# An antibody Fv against Prochlorococcus annexin

Target, annexin from Prochlorococcus: MKEMHNENNIMTSSAKKYNHYQNSSNKYSEFDKRKLRGKMNNLFNGSAEDKLKALNLAEELADKSTLPILRRGLKDMDPEIVELSASLIGKFK

Starting Fv, numbered sequentially along each chain: VH: EVQLQQSGPELVKPGASVKISCKASGYNFTAGLMNWMKQSPEKSLEWIGEIMIVLDEVTDNQKFKAKATLTVDKSSSTAYMQLKSLTSEDSAVYYCARIGQGYWGQGTSVTVSS VL: DIVLTQSPASLAVSLGQRATISCRASESVVLDGKSWLQWYQQKPGQPPKVLIYAGSNLASGVPARFSGSGSGTDFSLNIHPVEEDDIAMYFCQQIAEFPYTFGGGTKLEIK

All structures and binding effects described here are computed predictions, not measurements.

## CDR-H2 and the R71–I89 surface

The first design, heavy-chain M52→W + heavy-chain G100→E + light-chain K34→S, sharply reduces predicted binding. M52 rests against target R71, L74 and I89, while G100 grazes target K75 and M77, and K34 grazes target N45. No reliable pose emerges, so crowding by the rigid tryptophan is only one possible cause.

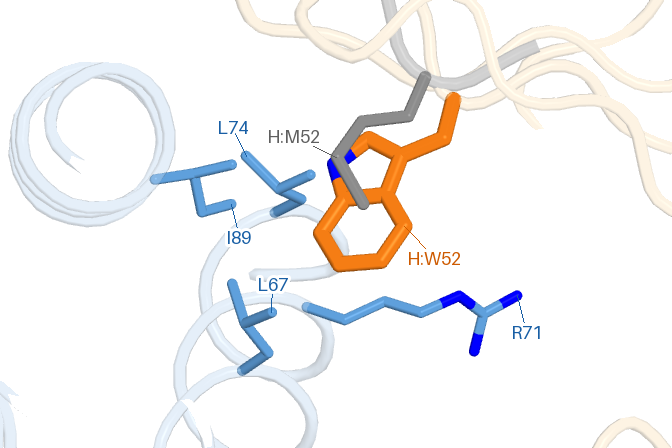
Heavy-chain M52→W near target L67, R71, L74 and I89, with the old side chain gray, the new one orange and target residues blue. Here and below, any dashes link polar atoms that lie close in one sampled model; the text counts only contacts that most of the models share.

With heavy-chain E50→V + heavy-chain L55→E + light-chain F98→L, computed binding goes far down. E50 forms a salt bridge with target R71, F98 leans on that arginine, and L55 covers target I89 and K93. The new binding mode is uncertain, but removing an acid from R71 and placing one beside nonpolar I89 could both be costly.

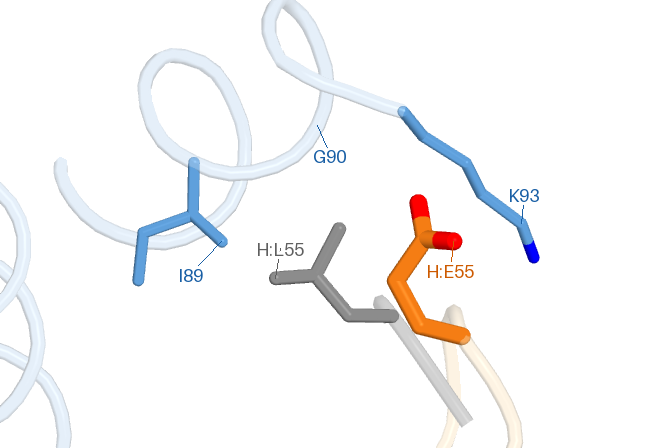
Heavy-chain L55→E, overlaid on the earlier design's pose, near target I89, G90 and K93.

## CDR-L1 at N45 and R72

Light-chain V30→T + D32→N + K34→T greatly improves the modelled interface and becomes the running best. Position 30 has no stable contact either way. N32 gives up the aspartate's packing and salt bridge with target R72, but keeps its contact with target N41 and backbone hydrogen bond to target N45. T34 hydrogen-bonds to both N45 and R72, plausibly suiting the arginine better than a positive lysine does. Elsewhere, heavy-chain Q101 gains contact with target M77, and light-chain Y100 loses its hydrogen bond to target K75.

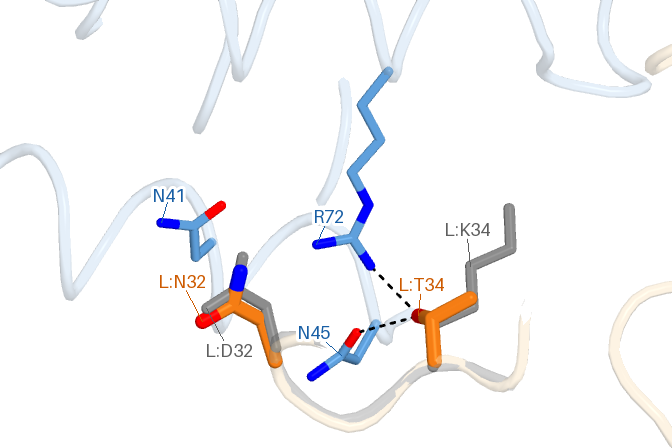
Light-chain D32→N + K34→T near target N41, N45 and R72.

## The L74–M77 stretch and its neighbours

Heavy-chain Q101→F + light-chain I95→L is far inferior to the running best by the score. Q101 hydrogen-bonds to the backbone of target L74 and D76, which a phenylalanine side chain cannot do, and I95 makes a backbone hydrogen bond with target K75. The model cannot place this design with confidence.

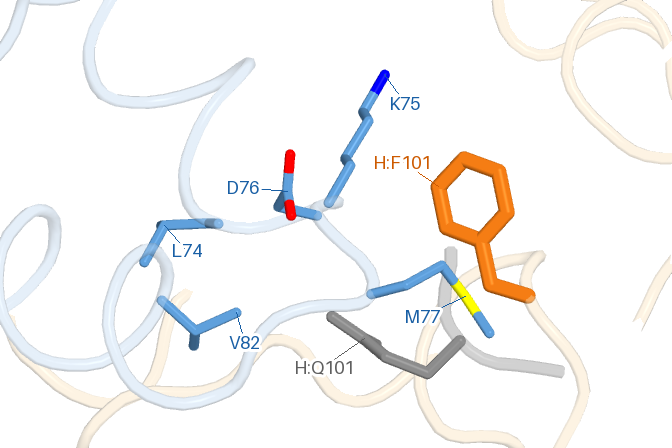
Heavy-chain Q101→F near target L74, K75, D76, M77 and V82.

Predicted binding is greatly reduced by heavy-chain L33→S + heavy-chain M52→A + light-chain G33→R. L33 lies against target L74 and K75, and M52 also covers L74, so shrinking both probably strips away nonpolar packing. The arginine replaces a glycine at the edge of target N45, though no dependable pose shows its effect.

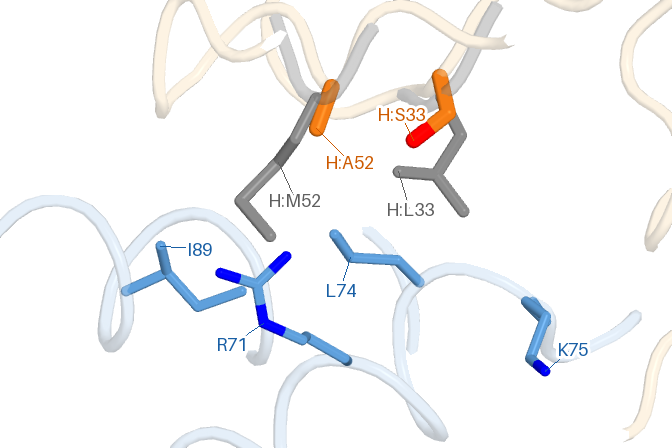
Heavy-chain M52→A + L33→S near target R71, L74, K75 and I89.

For heavy-chain L33→V + G100→S, the modelled interface deteriorates badly. V33 keeps target L74 but no longer reaches K75, which S100 now contacts. Target R71 loses its salt bridge with heavy-chain E50 and its contact with light-chain F98, and heavy-chain Q101 slips off target M77. These scattered losses suggest a shift in how the Fv sits.

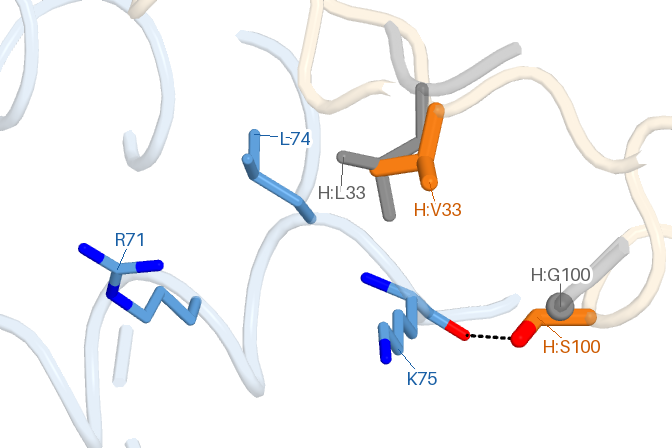
Heavy-chain L33→V + G100→S near target R71, L74 and K75.

Computed binding drops steeply with heavy-chain L55→G + heavy-chain Q101→L + light-chain F98→S. No trustworthy pose results. Leucine cannot supply the glutamine's hydrogen bonds to the target backbone, and the other replacements remove side chains that cover target I89, K93 and R71. Any of these could matter.

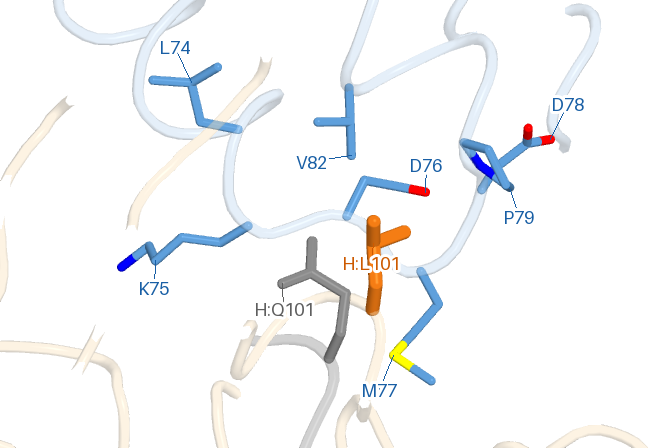
Heavy-chain Q101→L near target L74 through P79 and V82.

Light-chain G33→N + I95→Y reduces predicted binding. N33, like the glycine, only brushes target N45. Y95 packs against target K75 but lacks the isoleucine's backbone hydrogen bond, a loss that may outweigh the restored bond between light-chain Y100 and K75.

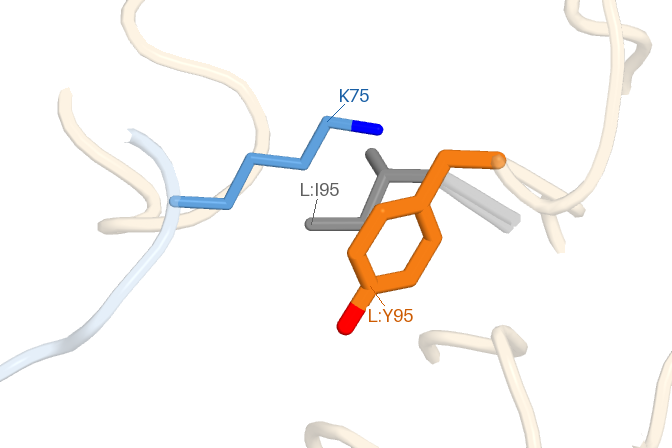
Light-chain I95→Y beside target K75.

## Contacts across both chains

Heavy-chain N28→S + L55→T is much inferior by the score. Compared with the old residues, S28 scarcely reaches target E83, while T55 retains only a trace of contact with target I89 and none with K93. The smaller side chains appear too short for this helix.

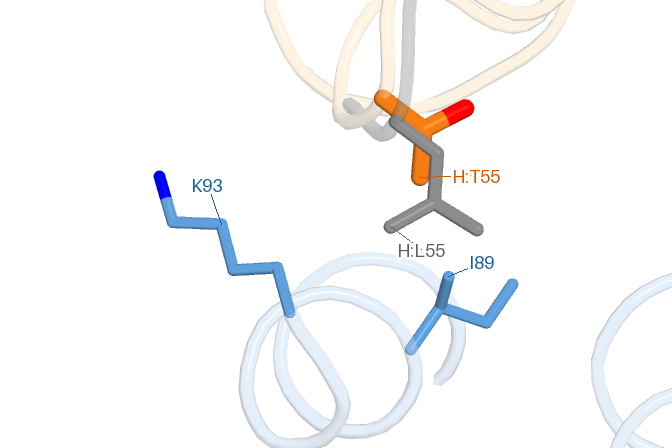
Heavy-chain L55→T near target I89 and K93.

The modelled interface deteriorates with heavy-chain T30→A + light-chain T34→K + light-chain F98→S. Position 30 stays out of steady contact. The restored lysine merely skims target N45, R72 and D76, forfeiting both threonine hydrogen bonds, and S98 leaves target R71. Heavy-chain V54 gains contact with target A86, apparently too little to compensate.

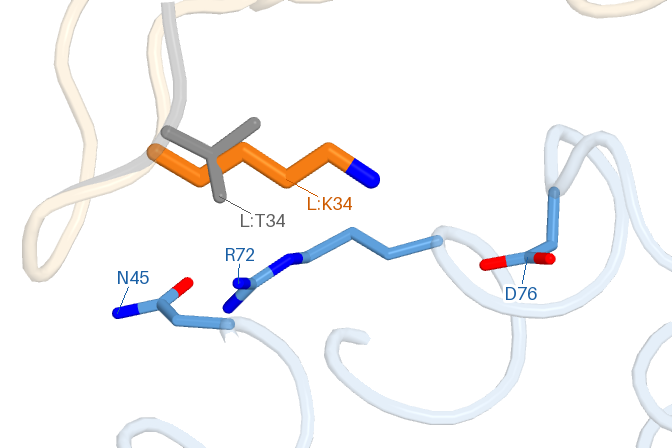
Light-chain T34→K near target N45, R72 and D76.

Heavy-chain M52→I + light-chain I95→L sends computed binding far down. Both replacements stay hydrophobic, yet the pose becomes unreliable. Branched isoleucine may fit target R71, L74 and I89 less well than flexible methionine. However, L95, at the position that bonds to target K75, also appears in an earlier heavily penalized design and could be responsible.

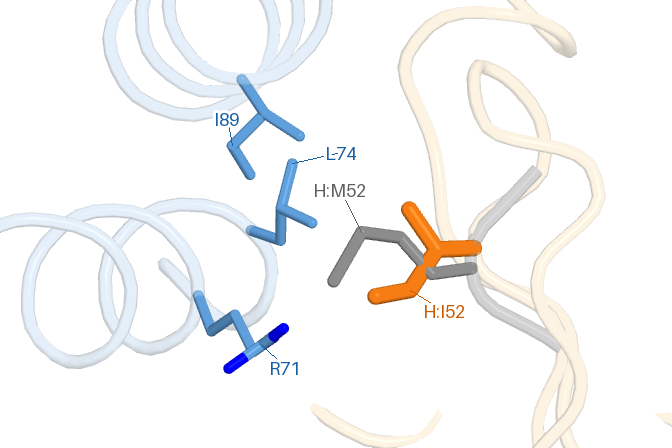
Heavy-chain M52→I near target R71, L74 and I89.

With heavy-chain L33→M + light-chain N32→D + light-chain G33→H, predicted binding is strongly reduced. The replacements alter packing at target L74 and K75, return a charge beside target N41, and add bulk by N45. No credible pose is available to separate these effects, and the starting design does accommodate D32.

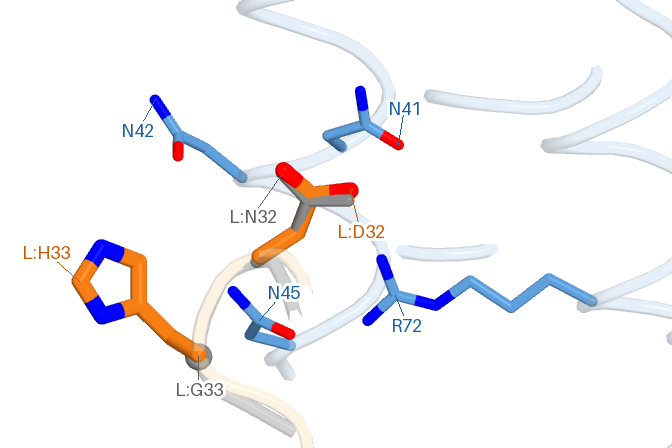
Light-chain N32→D + G33→H near target N41, N42, N45 and R72.

Heavy-chain A31→P + light-chain Y100→A makes the modelled interface deteriorate markedly. P31 keeps target E83 and adds A86, while A100 loses the tyrosine's faint contact with target K75. These contacts do not explain so large a decline. Proline may strain CDR-H1, or the tyrosine may support neighbouring loops.

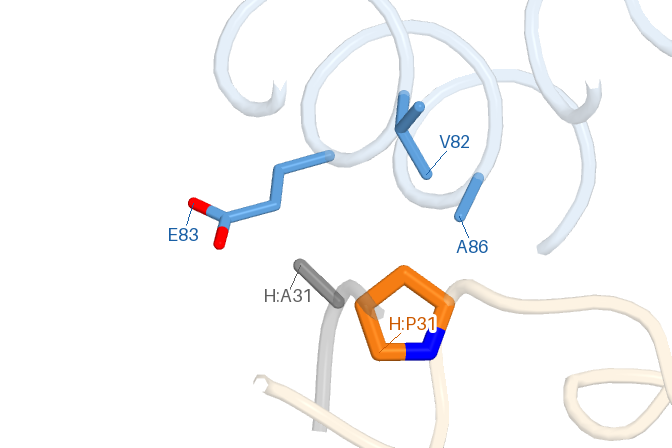
Heavy-chain A31→P near target V82, E83 and A86.

Light-chain N32→W + F98→Y is inferior by the score. W32 preserves the contacts with target N41 and N45 and adds P68, and light-chain Y100 regains its hydrogen bond to target K75. Y98, however, has much less contact with target R71 than phenylalanine does, which may offset those gains.

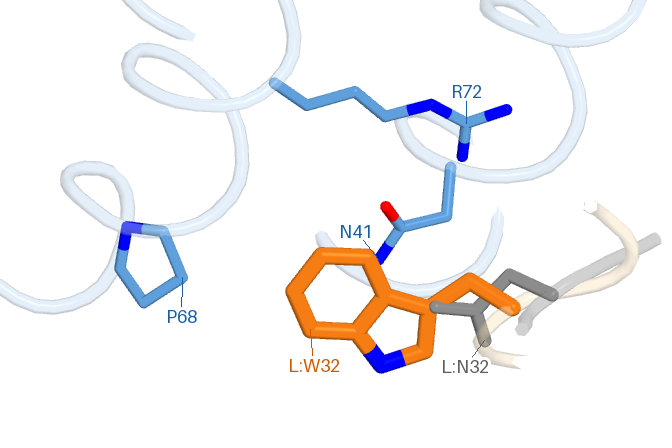
Light-chain N32→W near target N41, P68 and R72.

## The heavy-chain loops

Heavy-chain T30→I + V58→I improves predicted binding and becomes the running best. Neither position has a steady target contact before or after, so the contacts offer no explanation. An indirect effect on the shape of CDR-H1 or CDR-H2 is possible.

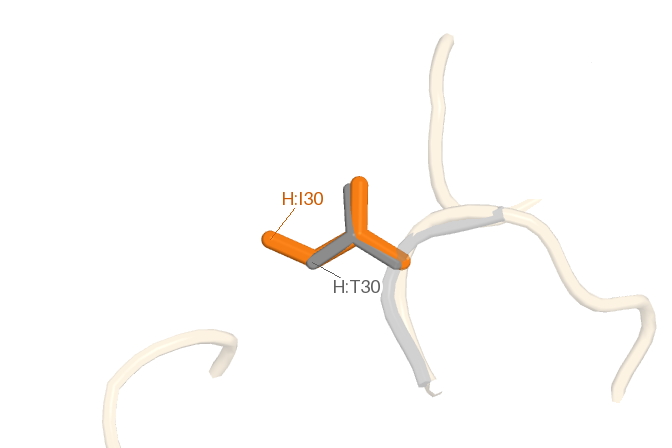
Heavy-chain T30→I, with no target residue close enough to draw.

Computed binding goes up with heavy-chain V54→I + G100→A, and both replacements are carried forward. I54 keeps the valine's contact with target I89 and its backbone hydrogen bond to K93. A100 packs against target K75, where glycine only grazes K75 and M77. Each adds one carbon, and either may fill a small gap.

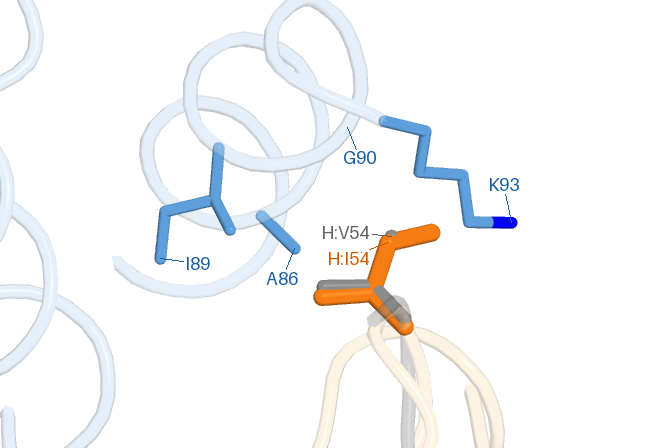
Heavy-chain V54→I near target A86, I89, G90 and K93.

Heavy-chain N28→T + L33→I is far inferior to the running best by the score. T28 keeps target E83 and adds a hydrogen bond to it, while I33 contacts target L74 as leucine does. The contacts leave the decline unexplained, although branching next to the backbone could disturb CDR-H1.

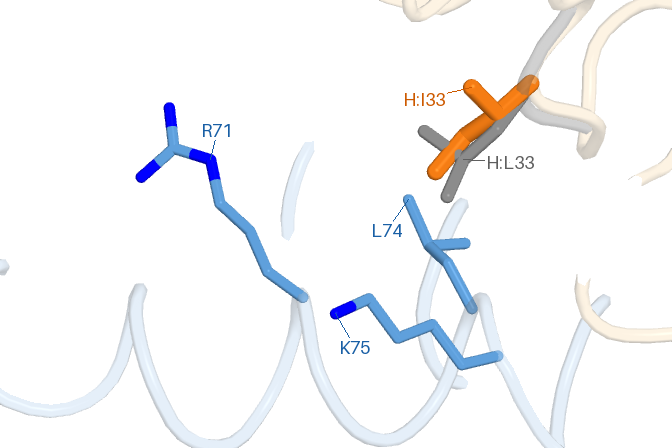
Heavy-chain L33→I near target R71, L74 and K75.

## What the target wants

The best design overall carries heavy-chain T30→I + V54→I + V58→I + G100→A and light-chain V30→T + D32→N + K34→T. It is far superior to the start by the score, and its interface is predicted with confidence.

Final sequence: VH: EVQLQQSGPELVKPGASVKISCKASGYNFIAGLMNWMKQSPEKSLEWIGEIMIILDEITDNQKFKAKATLTVDKSSSTAYMQLKSLTSEDSAVYYCARIAQGYWGQGTSVTVSS VL: DIVLTQSPASLAVSLGQRATISCRASESVTLNGTSWLQWYQQKPGQPPKVLIYAGSNLASGVPARFSGSGSGTDFSLNIHPVEEDDIAMYFCQQIAEFPYTFGGGTKLEIK

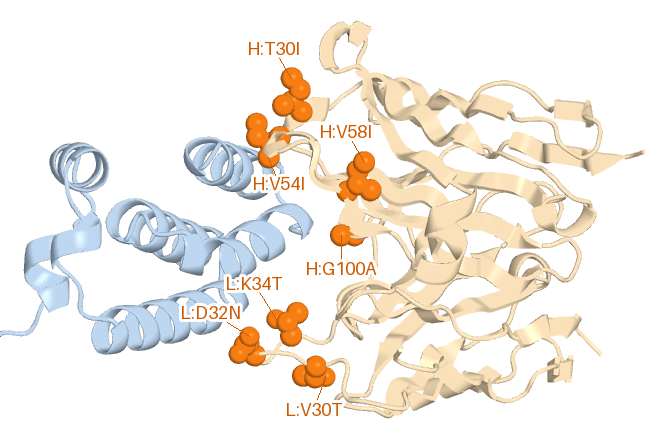
The final complex, with the target pale blue, the binder pale orange and side chains that differ from the start as orange spheres.

The predictions favor aliphatic side chains over target L74 and I89, supplied by heavy-chain L33, M52, I54 and L55. They favor a hydrogen-bonding side chain, heavy-chain Q101, against the backbone of target L74 and D76. Target K75 takes a small heavy-chain A100, the ring of light-chain W36 and a backbone hydrogen bond from light-chain I95.

Around target N41, N45 and R72, the favored pairing is neutral and polar: light-chain N32 and T34. The best design also retains heavy-chain E57 as a salt-bridge partner for target R71, heavy-chain N28 and A31 against target E83, and light-chain Y53 on target M77. Heavy-chain K74 remains near like-charged target K93, and no design tests it.

The predictions argue against shortening heavy-chain L55, making heavy-chain Q101 nonpolar, returning lysine to light-chain position 34, or replacing heavy-chain L33, heavy-chain M52 or light-chain I95, even conservatively. Because every design combines replacements, these preferences are inferences, and no single residue's contribution is isolated.